Interviewer: This site on haloacid dehalogenase mixes exposed hydrophobic side chains with charges of both signs. How does a small helical binder cover the former while accommodating the latter?

The target is: MIASRITKAILVDAVHVFVRKDGSIDGQLHALLKQYPHRKILLTGADDVQMERFGLLKMPYEVFTLKHHPEKSDPAYYRKMLDHFALTSHDVVYFEHDAQAVVSARSVGIRTFHYDQDAKDLLALKEFLDMHFECESA

The starting minibinder is: MSERGKSREERDRERKNRLYYIYSLRFDEYFARIRELRKEGSEEAKREEEEIKEKMKRFHREIEEAAQ

Folding the sequences together gives this model.
Amino acid sequence: MIASRITKAILVDAVHVFVRKDGSIDGQLHALLKQYPHRKILLTGADDVQMERFGLLKMPYEVFTLKHHPEKSDPAYYRKMLDHFALTSHDVVYFEHDAQAVVSARSVGIRTFHYDQDAKDLLALKEFLDMHFECESA
Amino acid sequence: MSERGKSREERDRERKNRLYYIYSLRFDEYFARIRELRKEGSEEAKREEEEIKEKMKRFHREIEEAAQ
Repeated sequence: MIASRITKAILVDAVHVFVRKDGSIDGQLHALLKQYPHRKILLTGADDVQMERFGLLKMPYEVFTLKHHPEKSDPAYYRKMLDHFALTSHDVVYFEHDAQAVVSARSVGIRTFHYDQDAKDLLALKEFLDMHFECESA
Repeated sequence: MSERGKSREERDRERKNRLYYIYSLRFDEYFARIRELRKEGSEEAKREEEEIKEKMKRFHREIEEAAQ
């Protein structure tokens, strides 16, 4: 039984995190995410051309974009995203590589892990995710 | 929704946003310390890591309760 404050979705940064610019998926990150039963939503700014170029049309998870209107650096991106899915900032956890996007998401109350795209510290990411979900156990 | 001294809903949303912003910053600090402890790898470092994880769990619960 999941309590009312249980995380409903894991928000995942797309390009540089889940997928590389060539459209290939980071296999180790994907395997990590499969360990969690939560809904996964990829967040991007990609327009239609970029969606095709980065392989975002064939992802294993739902992809959300506002096509740069606004960018992730604008907190309105995250407010519109939450409204679109009928979620509150309390319903989600997030990880993102871009520092400005991290600040933006945090400013609207989204618990956000700053994932270094170069270090790819999956252990730290797993710790972040597990911490939130262990507190949700009945 | 009106600007008549900010609605209760708006004040509550702003309060929660501040709480979760502090939450994220504190977790940055905890994860930075855990990374250093893992480089050490001693039994003492492992115990300190477990203590930090317990602090993180308590902090998480405190923030969730305060956000209600």

Designer: Its two helices set phenylalanines against the target's patch around Phe128 and Met131, and opposite charges beside the target's Arg106, Arg111 and Glu127. All structures and outcomes here are computed, not measured. Each variant carries substitutions in the template, meaning the best binder so far.

Interviewer: Is glutamine in place of Leu25 expected to enhance or reduce affinity?

Designer: It is expected to reduce it. Leu25 only grazes the target's Arg106, yet the variant has no reliable placement on the target. The contacts don't explain this.

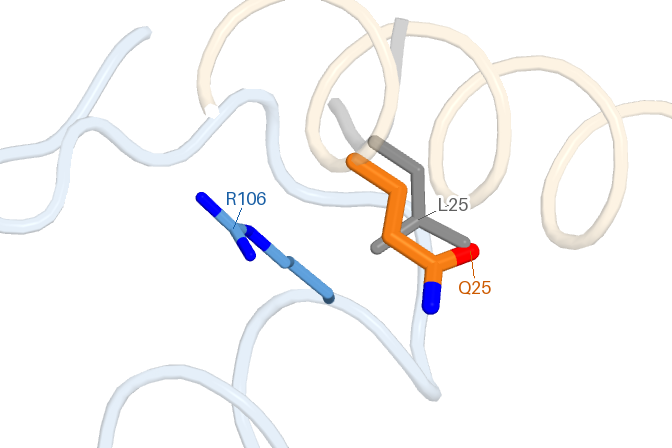
Glutamine in place of Leu25 near Arg106, with the old side chain gray, the new one orange and target residues blue. Throughout, dashed lines are the polar contacts of just the one model drawn; the text counts only contacts that most of the models share.

Interviewer: Is the variant with phenylalanine in place of Tyr23 and aspartate in place of Lys57 predicted to bind more strongly?

Designer: No, it is predicted to bind more weakly. Tyr23 hydrogen-bonds to the target's His132, and Lys57 lies against its Met131 and Cys135. The variant removes a hydroxyl and reverses a charge, but its binding position is uncertain, and either change could be responsible.

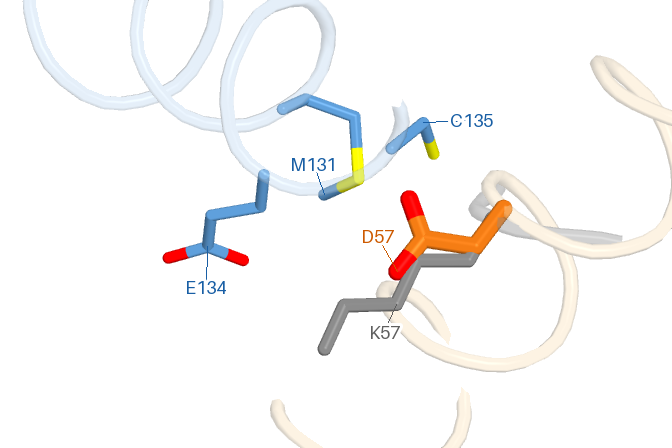
Aspartate in place of Lys57, overlaid on the template's pose near the target's Met131, Glu134 and Cys135.

Interviewer: Say whether isoleucine in place of Tyr20, with aspartate in place of Ser24, hurts or helps binding.

Designer: It hurts, by prediction. Tyr20 covers the target's His90, Gly109 and Arg111, while Ser24 meets its Arg106. Aspartate might seem suited to that arginine, but no convincing complex emerges for the pair.

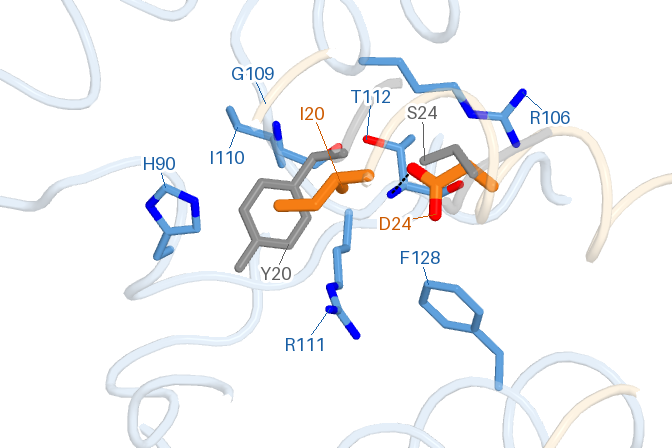
Isoleucine in place of Tyr20 and aspartate in place of Ser24, near the target's His90, Arg106 and Arg111.

Interviewer: Hypothetically, would histidine in place of Leu25 and valine in place of Lys53 make binding worse or better?

Designer: Far worse, as modelled, with no dependable pose. Lys53 forms a salt bridge with the target's Glu127 and touches its Met131. Valine is short, uncharged and less comfortable in helices, though position 25 may share the blame.

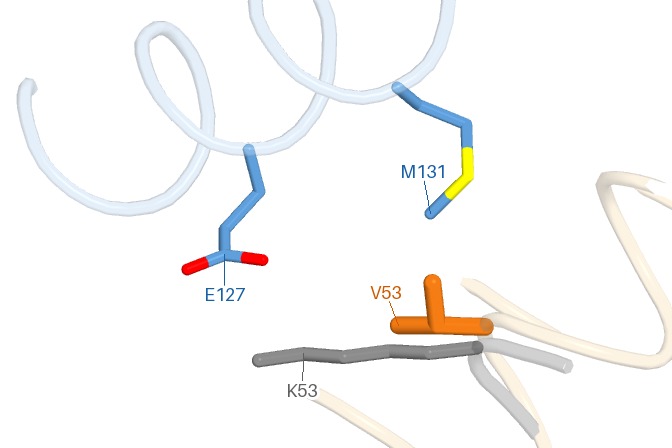
Valine in place of Lys53, overlaid on the template's pose near the target's Glu127 and Met131.

Interviewer: With aspartate in place of Asn17 and glutamine in place of Tyr21, does the binder hold on more tightly?

Designer: Seemingly not; its predicted grip stays similar. Asp17 keeps contact with the target's Val108 and Gly109 and adds a hydrogen bond to its Ser89. Gln21 retains the target's Arg106 but loses Ser107. Gain and loss may cancel, and the starting design remains the template.

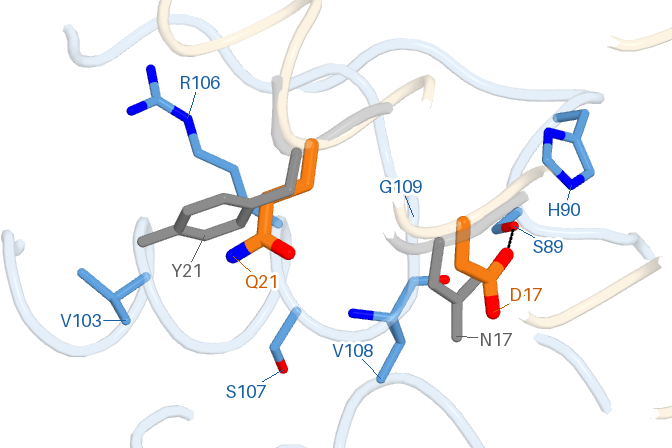
Aspartate in place of Asn17 and glutamine in place of Tyr21, near the target's Ser89 and Arg106 through Gly109.

Interviewer: Is glutamate in place of Tyr23 expected to be affinity-enhancing or affinity-reducing?

Designer: Expected to be greatly enhancing. Tyrosine rests against the target's Arg111 and hydrogen-bonds to its His132; glutamate trades those contacts for a salt bridge to Arg111. A complementary charge probably suits that arginine better than a ring. Elsewhere, some packing is lost, but the binder's Phe27 reaches the target's Phe128, and the binder's Arg38 pairs with the target's Asp121. This becomes the template.

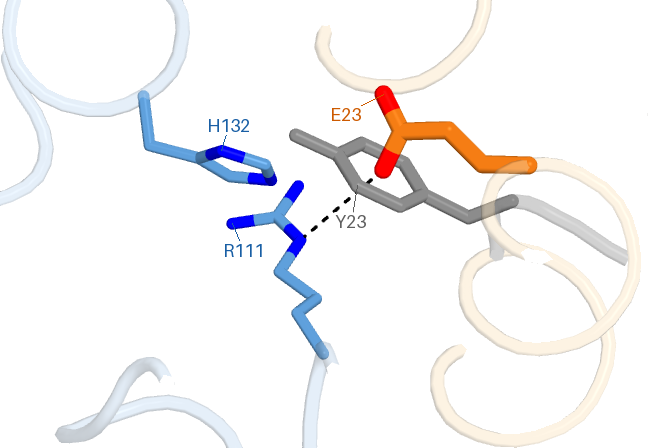
Glutamate in place of Tyr23, beside the target's Arg111 and His132.

Interviewer: Is binding predicted to be stronger with isoleucine in place of Phe31 and valine in place of Arg38?

Designer: No, the prediction is far weaker binding, without a settled pose. Phe31 nestles among the target's Phe113, Ala124, Glu127 and Phe128, while Arg38 bridges to its Asp121 and Glu127. Smaller, branched side chains plausibly sacrifice both packing and charge pairing, although their effects can't be separated.

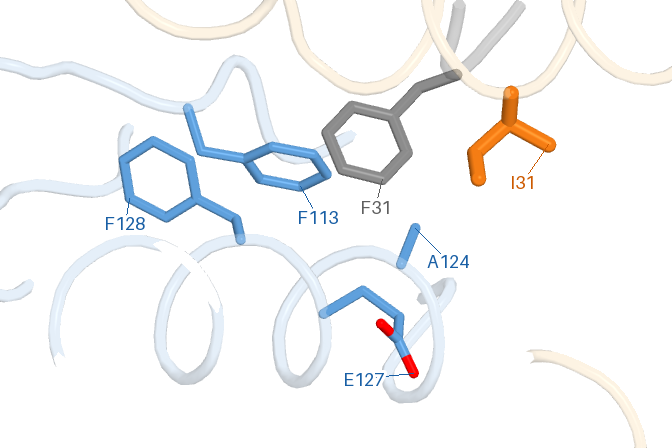
Isoleucine in place of Phe31, among the target's Phe113, Ala124, Glu127 and Phe128.

Interviewer: Does leucine in place of Lys53 hurt or help binding?

Designer: Neither, as computed. Leucine gives up the salt bridge to the target's Glu127 but still leans against that residue, suggesting the charge is dispensable here. The template keeps lysine.

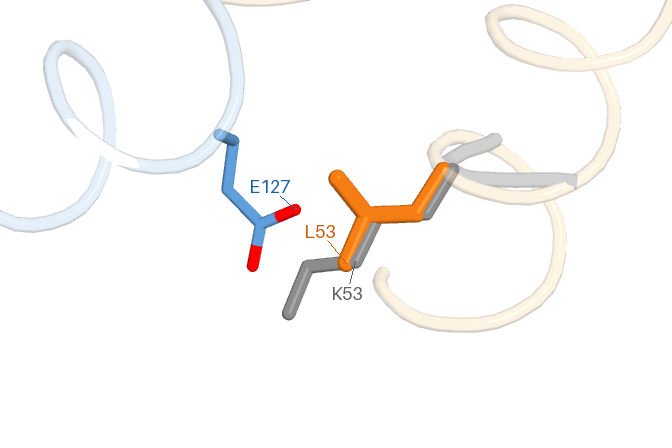
Leucine in place of Lys53, beside the target's Glu127.

Interviewer: Would tyrosine in place of Glu64 make binding worse or better?

Designer: Worse, by prediction. Glu64 forms salt bridges with the target's Arg5 and Arg111, whereas tyrosine lies against its Cys135. That packing apparently cannot repay the loss of an acid beside the arginines.

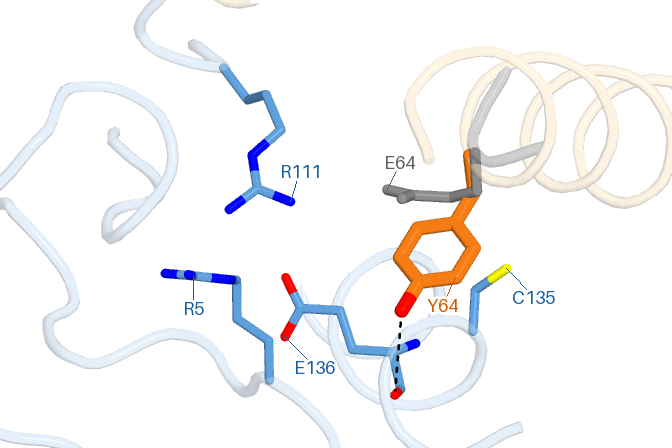
Tyrosine in place of Glu64, near the target's Arg5, Arg111 and Cys135.

Interviewer: Does the variant with threonine in place of Asn17 and glycine in place of Tyr20 hold on more tightly?

Designer: Seemingly yes, as modelled. Thr17 drops the template's hydrogen bond to the target's Ser89 but touches its Val108 as well as Gly109. Glycine surrenders most of the ring's contact with the target's His90 and Arg111. Meanwhile, the binder's Lys16 gains a backbone hydrogen bond to that histidine, and its Glu23 settles against that arginine and hydrogen-bonds to the target's His132. Removing bulk may let neighbours fit better, but credit belongs to the pair. Both enter the template.

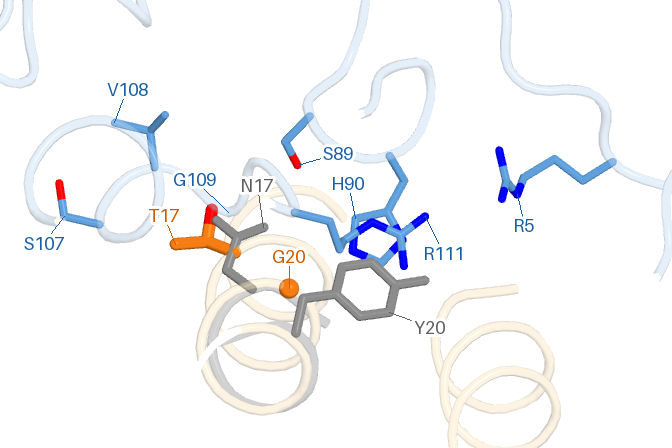
Threonine in place of Asn17 and glycine in place of Tyr20, near the target's His90, Val108, Gly109 and Arg111.

Interviewer: Should glutamate in place of Asp28, with tyrosine in place of His60, enhance or reduce affinity?

Designer: A large reduction is expected. Asp28 pairs with the target's Arg106, and His60 hydrogen-bonds to the backbone of the target's His132. Both replacements are larger and may disturb the spacing, but the variant's placement is too uncertain to tell.

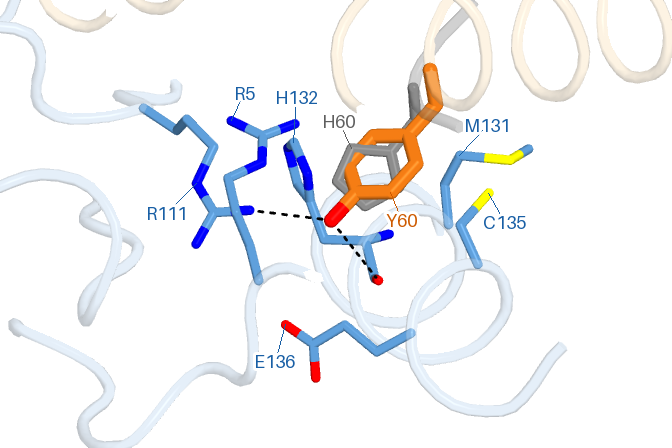
Tyrosine in place of His60, near the target's Met131, His132 and Cys135.

Interviewer: Is stronger binding predicted with tyrosine in place of Gly20 and valine in place of Ala67?

Designer: No, weaker binding is predicted. The restored ring contacts the target's His90 and Arg111 and hydrogen-bonds to its Arg5, which valine merely brushes. However, the binder loses Glu23's salt bridge and Lys16's backbone hydrogen bond. The ring may displace more useful contacts, though valine's part isn't isolated.

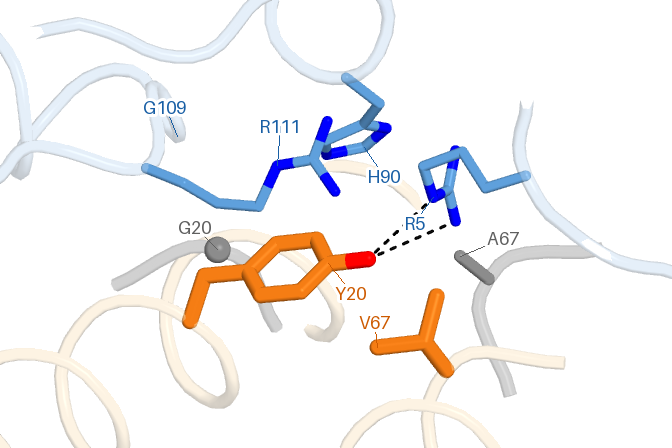
Tyrosine in place of Gly20 and valine in place of Ala67, near the target's Arg5, His90 and Arg111.

Interviewer: Say whether glycine in place of Thr17 hurts or helps.

Designer: It hurts predicted binding. Glycine scarcely reaches the target's Val108 and Gly109, and the hydrogen bonds from the binder's Lys16 and Glu23 disappear, although its Glu64 gains one to the target's His90. A side chain here probably steadies the helix against the target.

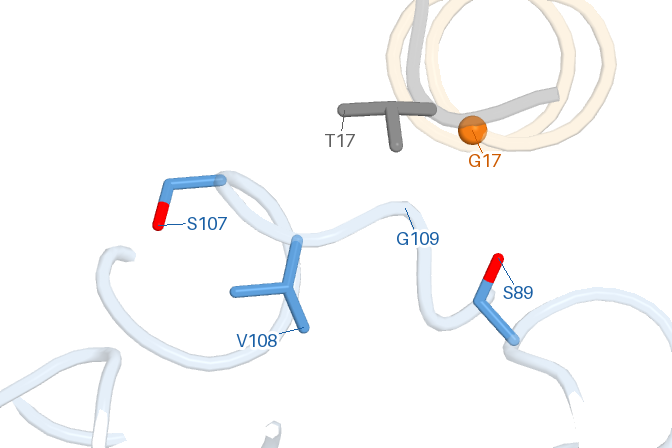
Glycine in place of Thr17, near the target's Ser89, Val108 and Gly109.

Interviewer: Hypothetically, would lysine in place of Thr17 and glutamate in place of Lys57 make binding worse or better?

Designer: Far worse, as computed, and the binder sits differently. Lys17 finds no lasting partner where threonine meets the target's Val108 and Gly109. Position 57 leaves the target's Met131 for salt bridges with its Arg5 and Arg111. New charge pairs need not improve an interface when the pose shifts.

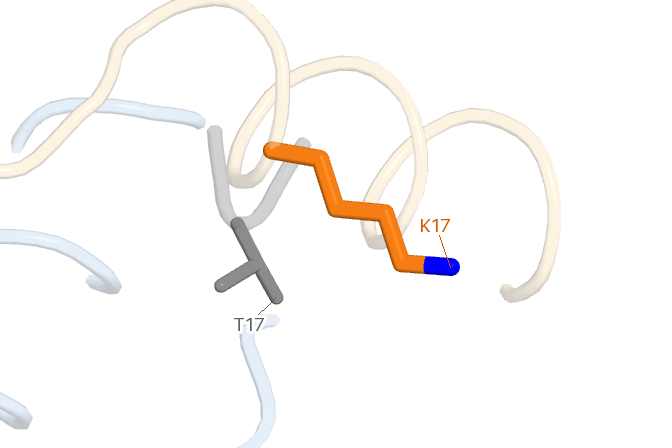
Lysine in place of Thr17, with the template overlaid on the new pose and no target residue close enough to draw.

Interviewer: With glutamine in place of Leu19 and tyrosine in place of Ser24, is the hold tighter?

Designer: Seemingly not; the predicted grip loosens sharply, leaving no trustworthy pose. Leu19 only skims the target's His90, but Ser24 sits against its Arg106 and hydrogen-bonds to its Thr112 backbone. A ring may not fit so near the target's main chain, though glutamine could contribute too.

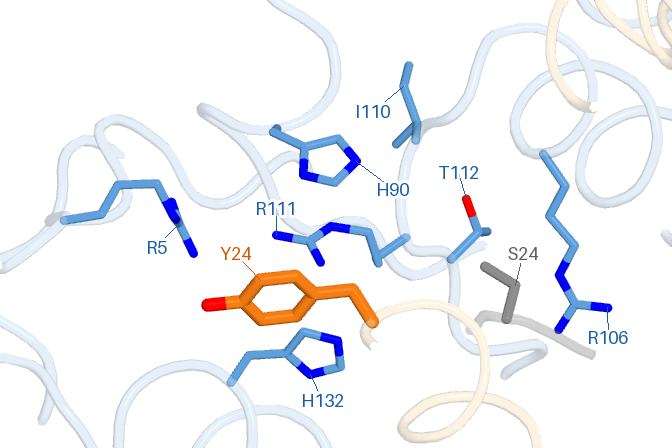
Tyrosine in place of Ser24, overlaid on the template's pose near the target's Arg106, Arg111 and Thr112.

Interviewer: Is glycine in place of Glu65 expected to enhance or reduce affinity?

Designer: It is expected to reduce it. Contact with the target's Ile2 vanishes, and the binder's Lys53 lets go of the target's Glu127 and Met131, despite some new packing elsewhere. Glycine may also loosen the second helix.

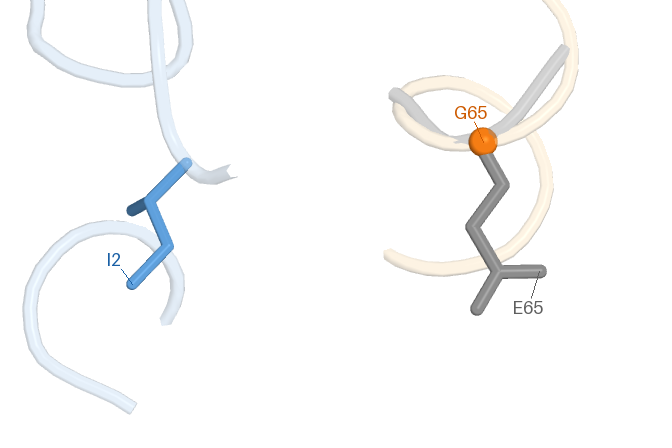
Glycine in place of Glu65, near the target's Ile2.

Interviewer: Which design comes out best overall?

Designer: The one with threonine in place of Asn17, glycine in place of Tyr20 and glutamate in place of Tyr23. It is predicted to bind far better than the start, with a confidently modelled interface.

Its sequence is: MSERGKSREERDRERKTRLGYIESLRFDEYFARIRELRKEGSEEAKREEEEIKEKMKRFHREIEEAAQ

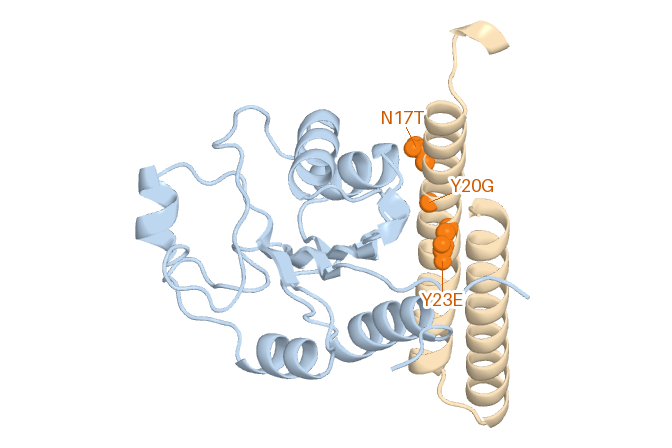
The whole final complex, with the target pale blue, the binder pale orange and side chains that differ from the start as orange spheres.

Interviewer: What does this target want from a binder?

Designer: The predictions most directly favor acids at binder positions 23 and 64, facing the target's Arg111 and Arg5. They also favor a compact side chain such as threonine at 17, against the target's Val108 and Gly109, together with glycine at 20. Leu25 and Glu65 are worth keeping, while position 53 accepts lysine or leucine.

Other preferences rest on modelled contacts or paired substitutions, so they are less certain: aromatic rings at 27 and 31 over the hydrophobic patch, a small polar residue at 24, and aspartate at 28, arginine at 38 and histidine at 60, facing the target's Arg106, Glu127 and His132 respectively. The predictions discourage glycine at 17 or 65, tyrosine at 64 and, more tentatively, bulk at 20 or 24 and acids at 57.